# Nanobody replacements against a polymerase beta nucleotidyltransferase domain

The target is a polymerase beta nucleotidyltransferase domain-containing protein from an unclassified Candidatus Dependentiae organism.

Target sequence: MHCSIKMETKMLKNIDEKTKKKIIDLISVILPEAQIYLFGSRARQDFRQSSDIDIALNTGEMIDFGIMLEIKDVLNATNIPQKIDVVDMNLISKEMRAEIEAEGILWKK

Starting nanobody, numbered sequentially rather than by an antibody scheme: EVQLQASGGGLVQAGGSLRLSCAASRSIFGSLLMGWYRQAPGKQRELVASILINDVTIYPDSVKGRFAISRDNAENTVYLQMNSLKPEDTAVYYCNTILGVRSNFWGQGTQVTVSS

Structure prediction before any mutation:
């Protein structure tokens, strides 16, 4: 019964497919081995069109803080109108990790 | 370890152009990202241009259409062409490179001053 990640059908409506692809492609060039999750209100299906896009990254180790800032800078310099927040799964609080594990949607393995 | 040296700054009148160079101590071919940042006194550092390993370029709205990043792998150098300069562009400009999850290297900055 318990599901840590939502079913795929809901994922296709959380965000425009071109926007999703752009985010995945940019992150993957910078961190090729990172798993990418969508979390927050968009993953829970309780969002507005203007809601932030919340992204979690997992490389299996802590990502350099400067690199995390640059990923955020690069993503937010695109023509995507929503604010994009990015977190490192290996650095966040237990509560936030539990949220991502329970409600997050895997975008890239 | 990569050492980076930014150069080409100077004093220029508004509307003018400058070309900054960032020379790397070794091959930049494998760099996942090369970037330019700037920092004015009392302000936070801000991104002005990035070029990724797949040659995608990224610019914030504040410089889009005026600045162009490029690289020359044979010369181990990244360039920032800055056109239509404004006094707001006055800052120290820094370049960096990302080689991996823990490999982010920064160069010494070069001063750009744009007079009104």
């Amino acid at each position: 019964m318990h599901c840590s990640i939502k079913m795929e059908t809901k994922m296709l409506k959380n965000i425009d497919e071109k926007t999703k692809k752009k985010i995945i492609d940019l992150i993957s060039v910078i961190l090729p081995e990172a798993q990418i999750y969508l979390f927050g209100s968009r993953a829970r299906q309780d969002f507005r069109q203007s809601s932030d896009i919340d992204i979690a990254l997992n490389t299996g180790e802590m990502i350099d803080f400067g690199i995390m800032l640059e990923i955020k800078d690069v993503l937010n310099a695109t023509n995507i109108p929503q604010k994009i927040d990015v977190v490192d799964m290996n650095l966040i609080s237990k509560e936030m990790r539990a949220e991502i594990e329970a409600e997050g949607i895997l975008w890239k393995k | 370890e990569v050492q980076l040296q930014a150069s080409g700054g100077g004093l220029v009148q508004a509307g003018g152009s400058l070309r900054l160079s960032c020379a790397a101590s070794r091959s930049i071919f494998g760099s996942l990202l090369m970037g330019w940042y700037r920092q004015a006194p009392g302000k936070q550092r801000e991104l002005v241009a990035s070029i990724l390993i797949n040659d995608v370029t990224i610019y914030p709205d504040s410089v889009k259409g005026r600045f162009a990043i490029s690289r020359d792998n044979a010369e181990n150098t990244v360039y920032l062409q800055m056109n239509s300069l404004k006094p707001e562009d006055t800052a120290v400009y820094y370049c960096n490179t990302i080689l991996g999850v823990r490999s982010n290297f920064w160069g010494q900055g070069t001063q750009v001053t744009v007079s009104s």

All structures and effects on binding here are computed, so treat them as plausible guesses rather than measurements.

## Trial 1: Ser50 to Met, Asn96 to His, Ile98 to Tyr, Val101 to Trp

According to the prediction, these four replacements make the binder much worse at holding the target. No reliable pose emerges. In the starting CDR3, Asn96 hydrogen-bonds to target Glu70, Ile98 rests on Ile67 and Glu70, and Val101 meets Leu31, Thr59 and Glu61; CDR2's Ser50 only grazes the target. Every new side chain is larger, so crowding is plausible.

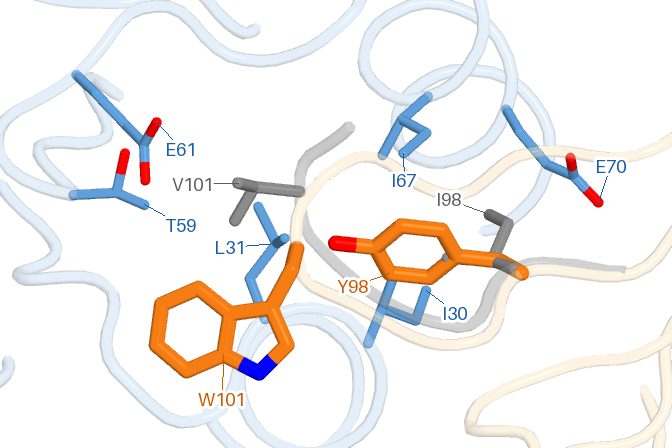
Ile98 to Tyr and Val101 to Trp on the earlier pose, with old side chains gray, new ones orange, and target residues, including Leu31, Ile67 and Glu70, blue. In every panel, a dashed line is a polar contact in that particular model; the description keeps to bonds found in a majority of the models.

## Trial 2: Asn54 to Asp, Ile58 to Met, Arg102 to Lys, Asn104 to His

Predicted engagement of the target by this variant falls sharply, leaving no trustworthy pose. Originally, CDR2's Asn54 lies against target Val29 and Ile58 against Val74 and Ala77, while CDR3's Arg102 pairs with Glu61 and Asn104 touches Ile67. A charge beside valine could be costly, but no replacement can be singled out.

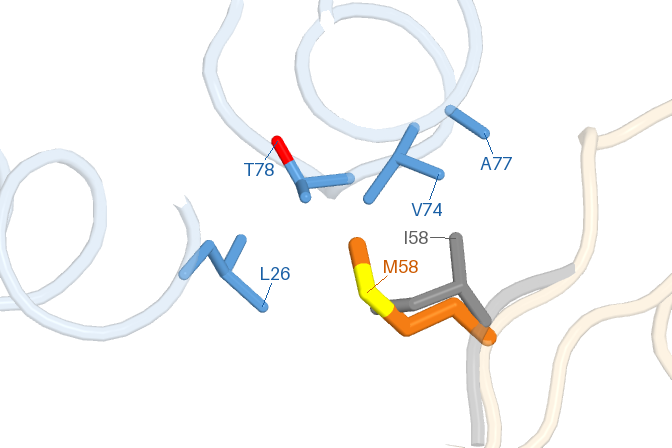
Ile58 to Met on the earlier pose, with target Val74, Ala77 and Thr78.

## Trial 3: Leu33 to Val, Ile98 to Leu, Gly100 to Asn, Val101 to Thr

Once these replacements are introduced, the modelled interaction weakens. Val33 in CDR1 still meets target Ile30 and Glu70, and Leu98 keeps Ile67 and Glu70, but Asn100 and Thr101 find no lasting partner. The binder's framework residues Tyr37 and Leu47 lose their packing against target Glu70 and Val74 respectively, suggesting a shifted fit.

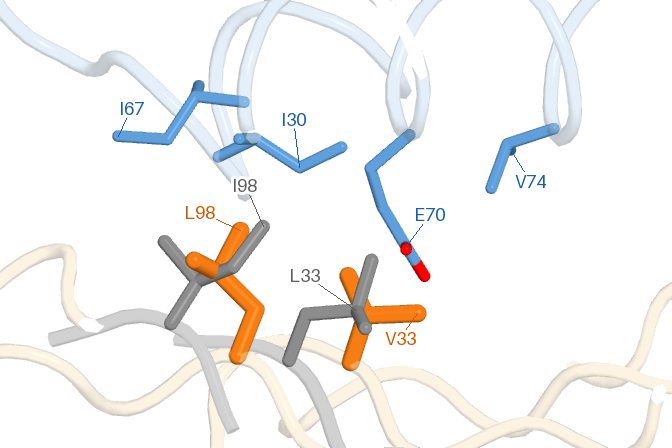
Leu33 to Val and Ile98 to Leu, with target Ile30, Ile67 and Glu70.

## Trial 4: Asn104 to Leu

According to the prediction, Asn104 to Leu makes the binder much better at holding the target. The CDR3 asparagine touches target Ile67, whereas leucine covers both Gly66 and Ile67. Glycine leaves the helix surface open beside a hydrophobic neighbor, which probably suits leucine better than an amide that must shed water. This becomes the working design.

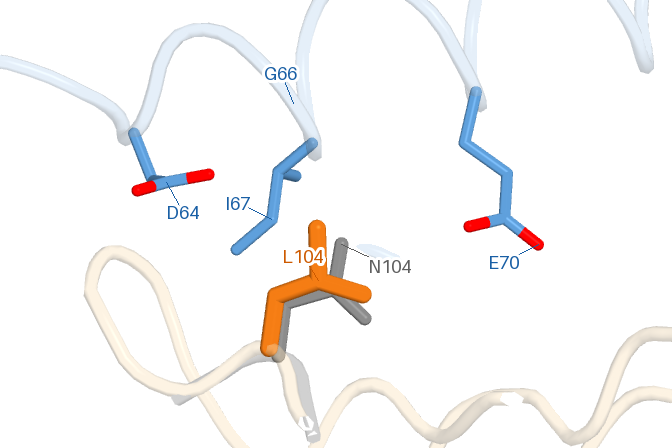
Asn104 to Leu, with target Gly66 and Ile67.

## Trial 5: Met34 to Leu

Engagement of the target by the Met34 to Leu variant is predicted to drop steeply. Neither side chain at this CDR1 position makes steady target contact, yet binder Ile58 loses target Val74 and Asn54 loses Val29. Residue 34 usually points into a nanobody's core, so altered support for the loops is a possible cause.

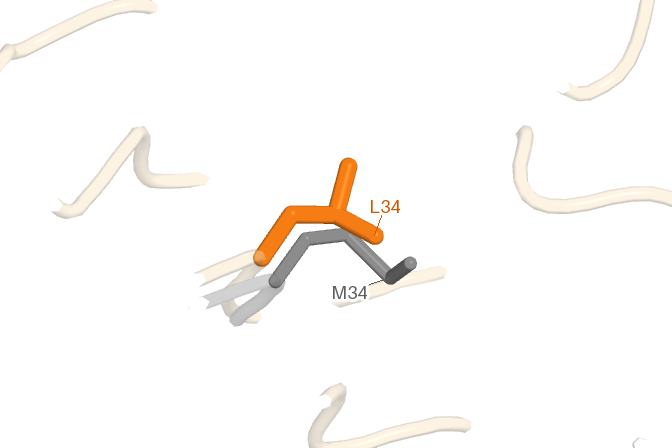
Met34 to Leu, with no target residue close enough to draw.

## Trial 6: Val101 to Pro

Once Val101 to Pro is introduced, the predicted interaction stays about the same. Valine contacts target Leu31, Thr59 and Glu61 and makes a backbone hydrogen bond with Asp64; proline merely brushes Leu31 and Ile67. Either those contacts are worth little or a stiffer CDR3 compensates. The working design keeps valine.

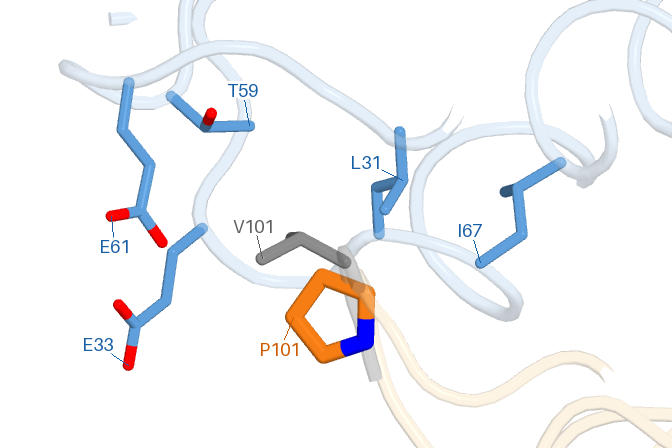
Val101 to Pro, with target Leu31, Thr59, Glu61 and Ile67.

## Trial 7: Ser50 to Gly, Ile98 to Val, Val101 to Phe, Ser103 to Thr

According to the prediction, this combination makes the binder far worse at holding the target. It cannot be placed with confidence. The two serines hardly touch the target beforehand. Shortening binder Ile98 could loosen its fit against target Ile67, and Phe101 could crowd the loop near Leu31, but these effects cannot be separated.

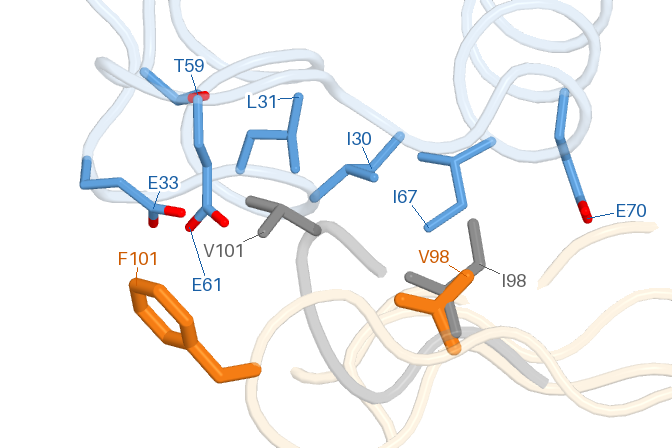
Val101 to Phe and Ile98 to Val on the earlier pose, with target Leu31, Ile67 and Glu70.

## Trial 8: Ile98 to Leu

Computed engagement by the Ile98 to Leu variant wanes markedly. Isoleucine sits against target Ile67 and Glu70, while leucine retains only Ile67. Since the two are isomers, shape probably matters: branching next to the backbone may both fill this spot and steady CDR3.

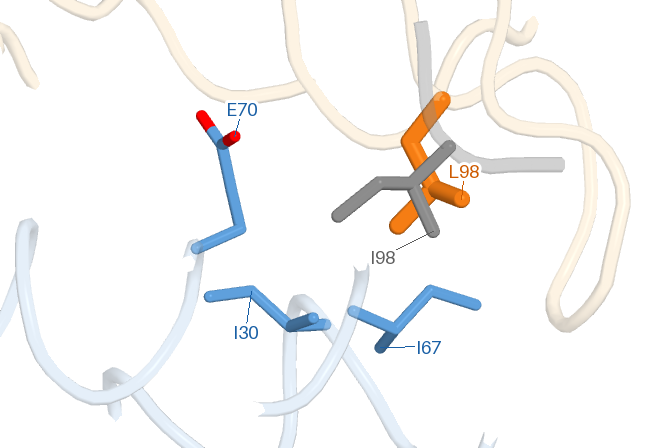
Ile98 to Leu, with target Ile30, Ile67 and Glu70.

## Trial 9: Leu32 to Ile, Leu33 to Met, Ile53 to Val, Gly100 to Arg

Once these four replacements are made, the modelled interaction weakens greatly. In CDR1, Ile32 keeps target Ile30 but gives up Pro32, while Met33 adds Val74 to its Ile30 and Glu70 contacts. Binder Val53 remains marginal, Arg100 finds no steady partner, and Val101 loses its packing. Methionine's longer reach does not rescue the combination.

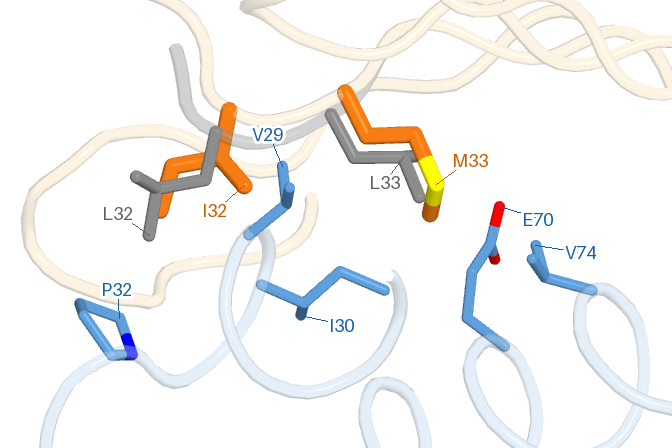
Leu33 to Met and Leu32 to Ile, with target Ile30, Pro32, Glu70 and Val74.

## Trial 10: Ser50 to Met, Ile98 to Asp, Arg102 to Gln, Leu104 to Ser

According to the prediction, these replacements leave the binder far less able to hold the target. No dependable pose remains. Binder Asp98 would bring negative charge beside target Glu70, and Ser104 would remove the leucine covering Gly66 and Ile67. Both look unfavorable, although the changes at the lightly engaged positions 50 and 102 may contribute.

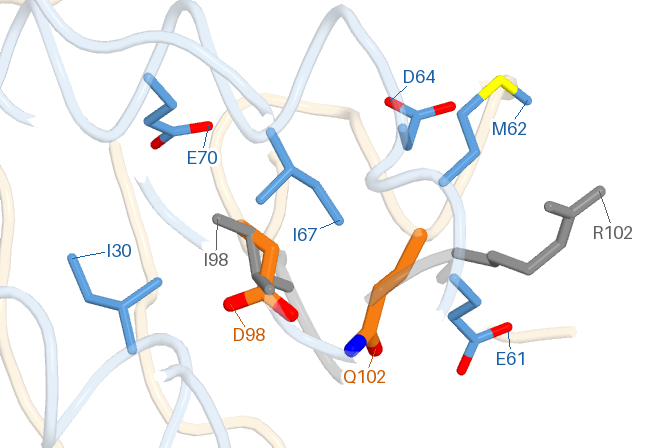
Ile98 to Asp and Arg102 to Gln on the earlier pose, with target Glu61, Asp64, Ile67 and Glu70.

## Trial 11: Arg102 to Lys

Predicted engagement by the Arg102 to Lys variant wanes. In the working design, this CDR3 arginine only skims target Glu61, Met62, Asp64 and Ile67. Lysine instead forms a salt bridge with Glu33, while binder Val101 leaves Leu31 and Thr59. The loop seems to settle differently, and the new ion pair brings no net benefit.

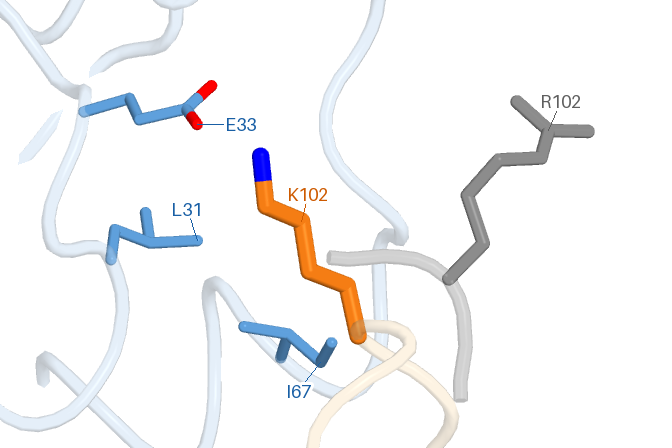
Arg102 to Lys, with the old binder laid onto the new pose beside target Leu31, Glu33 and Ile67.

## Trial 12: Leu52 to Phe

Once Leu52 to Phe is introduced, the computed interaction weakens. The CDR2 leucine rests on target Val29 and Ile30; phenylalanine keeps both and also reaches Leu26 and Val74. However, neighboring binder Asn54 loses Val29, and Val101 loses Leu31 and Thr59. The ring may buy its extra contact by disturbing the overall seating.

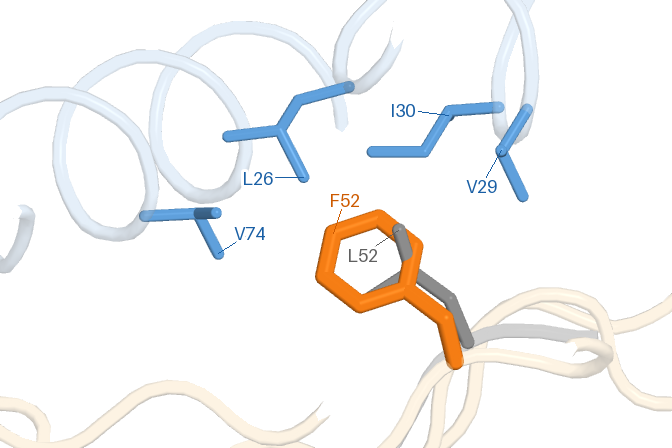
Leu52 to Phe, with target Leu26, Val29, Ile30 and Val74.

## Trial 13: Asn54 to Met

According to the prediction, Asn54 to Met makes the binder much worse at holding the target. Asparagine lies against target Val29, but methionine, though more hydrophobic, makes no lasting contact. Asparagine often stabilizes tight turns, so its value may lie in shaping CDR2.

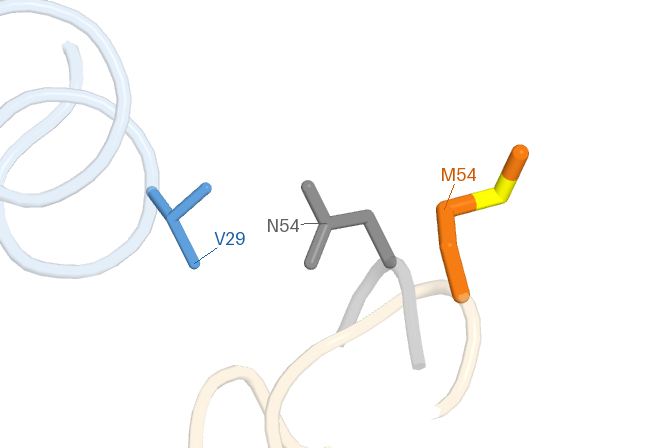
Asn54 to Met, with target Val29.

## Trial 14: Val101 to Asn

Engagement by the Val101 to Asn variant is predicted to remain about level, and the working design stands. Asparagine keeps none of valine's contacts, while binder Arg102 takes over target Leu31 and Tyr37 gains a hydrogen bond to Glu70. Together with the proline result, this suggests Val101's contacts are dispensable, so their loss alone is unlikely to explain other trials' declines.

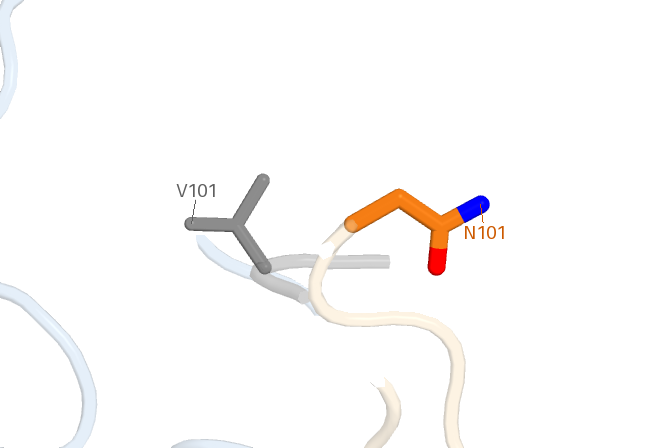
Val101 to Asn, with the old binder laid onto the new pose and no target residue close enough to draw.

## Trial 15: Ser103 to Lys

Once Ser103 to Lys is introduced, the predicted interaction weakens. Both side chains only graze target Ile67, so direct contact does not explain the result. Neighboring binder Arg102 picks up target Glu33 and Thr59, hinting at a rearranged CDR3.

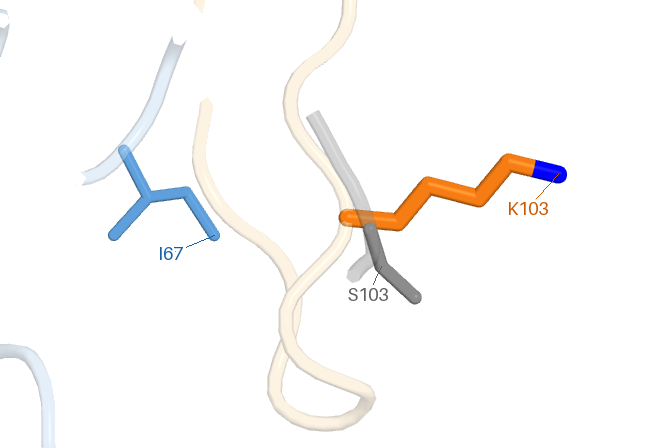
Ser103 to Lys, with target Ile67.

## Trial 16: Leu33 to Phe

According to the prediction, Leu33 to Phe makes the binder far worse at holding the target. The variant has no convincing pose. This CDR1 leucine bridges target Ile30 and Glu70, on separate helices, and a broad, rigid ring probably cannot fit the same space.

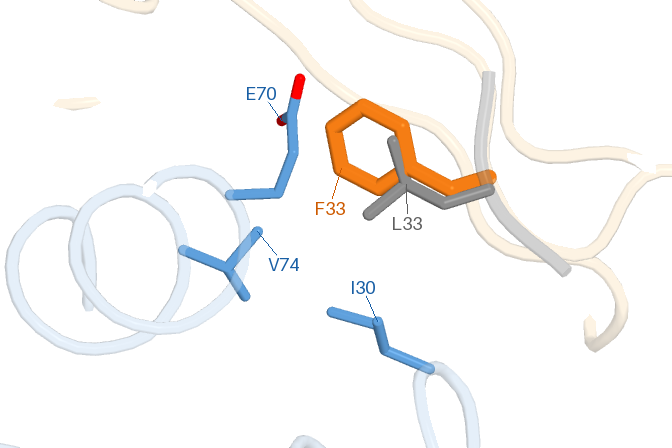
Leu33 to Phe, with target Ile30, Glu70 and Val74.

## Trial 17: Leu33 to Arg, Gly35 to Ser, Asn96 to Ala, Gly100 to Glu

Modelled engagement by this variant falls drastically, and its placement is uncertain. Binder Arg33 might pair with target Glu70 but would put charge against Ile30. Ser35 adds bulk near Glu70, Ala96 removes a hydrogen bond to it, and Glu100 adds charge near Ile67. Any of these could contribute.

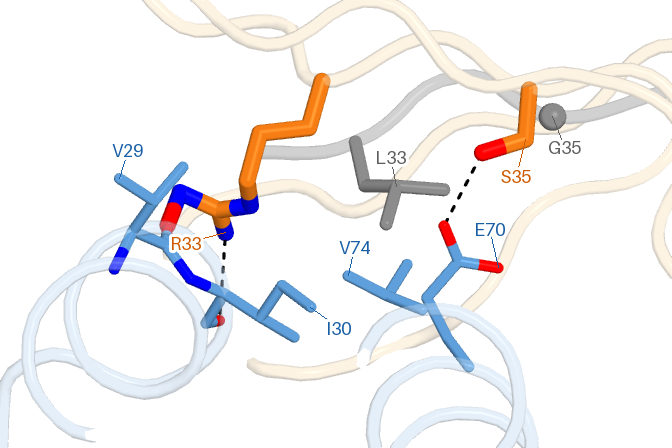
Leu33 to Arg and Gly35 to Ser, with target Ile30, Glu70 and Val74.

## Trial 18: Ile53 to Leu, Asp55 to Gly, Gly100 to Thr, Val101 to Pro

Once these four replacements are introduced, the predicted interaction strengthens, and all are carried forward. Binder Pro101 trades valine's contacts for target Pro32. In CDR2, Leu53 still just brushes target Val29 and position 55 stays out of contact; in CDR3, Thr100 grazes Ile67 as glycine does, and Leu104 lets go of it.

The contacts do not readily explain the gain, which may reflect loop shape. Proline alone makes little difference, so at least one other replacement presumably contributes.

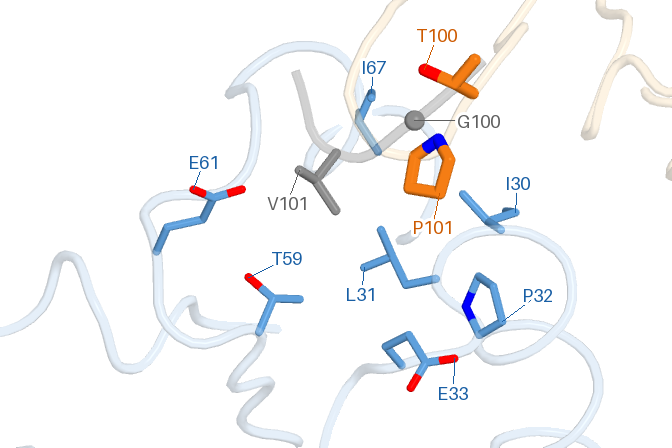
Val101 to Pro and Gly100 to Thr, with target Leu31, Pro32 and Ile67.

## The final design

The best design combines Asn104 to Leu with Ile53 to Leu, Asp55 to Gly, Gly100 to Thr and Val101 to Pro. It is predicted to bind far better than the start, with a confidently modelled interface.

Final sequence: EVQLQASGGGLVQAGGSLRLSCAASRSIFGSLLMGWYRQAPGKQRELVASILLNGVTIYPDSVKGRFAISRDNAENTVYLQMNSLKPEDTAVYYCNTILTPRSLFWGQGTQVTVSS

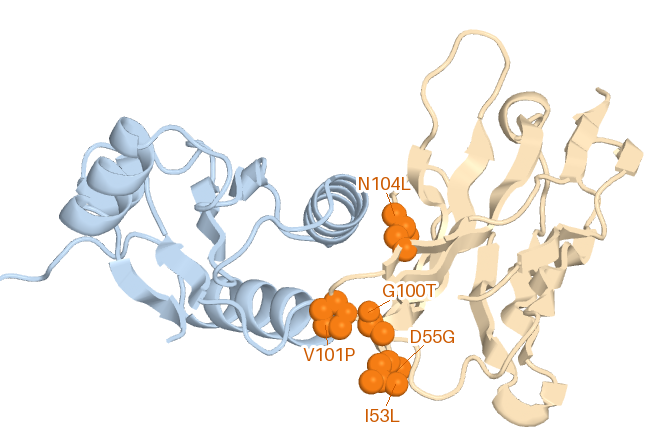
The final complex, with the target pale blue, the binder pale orange and side chains that differ from the start as orange spheres.

## What this target wants from a binder

The predictions favor medium-sized aliphatic side chains against the target's helices. Binder Leu32, Leu33 and Leu52 cover the target's Val29 and Ile30 patch, Ile98 spans Ile30, Ile67 and Glu70, and Leu47, Ile58 and Pro60 cover the region around Val74 and Ala77. Leucine at binder position 104, beside target Gly66, gives the clearest single gain.

The target's acidic residues have polar partners: binder Asn96 hydrogen-bonds to Glu70, Tyr37 hydrogen-bonds to Asp73, and Arg102 forms a salt bridge with Glu61. The first two are never replaced alone, so their individual worth is unknown. Binder position 101 is more forgiving, accepting valine, proline or asparagine.

The predictions disfavor phenylalanine at binder positions 33 and 52, methionine at 54, lysine at 102 or 103, and even the conservative Met34 to Leu and Ile98 to Leu. They appear to reward close fit and well-supported loops more than added bulk or extra salt bridges.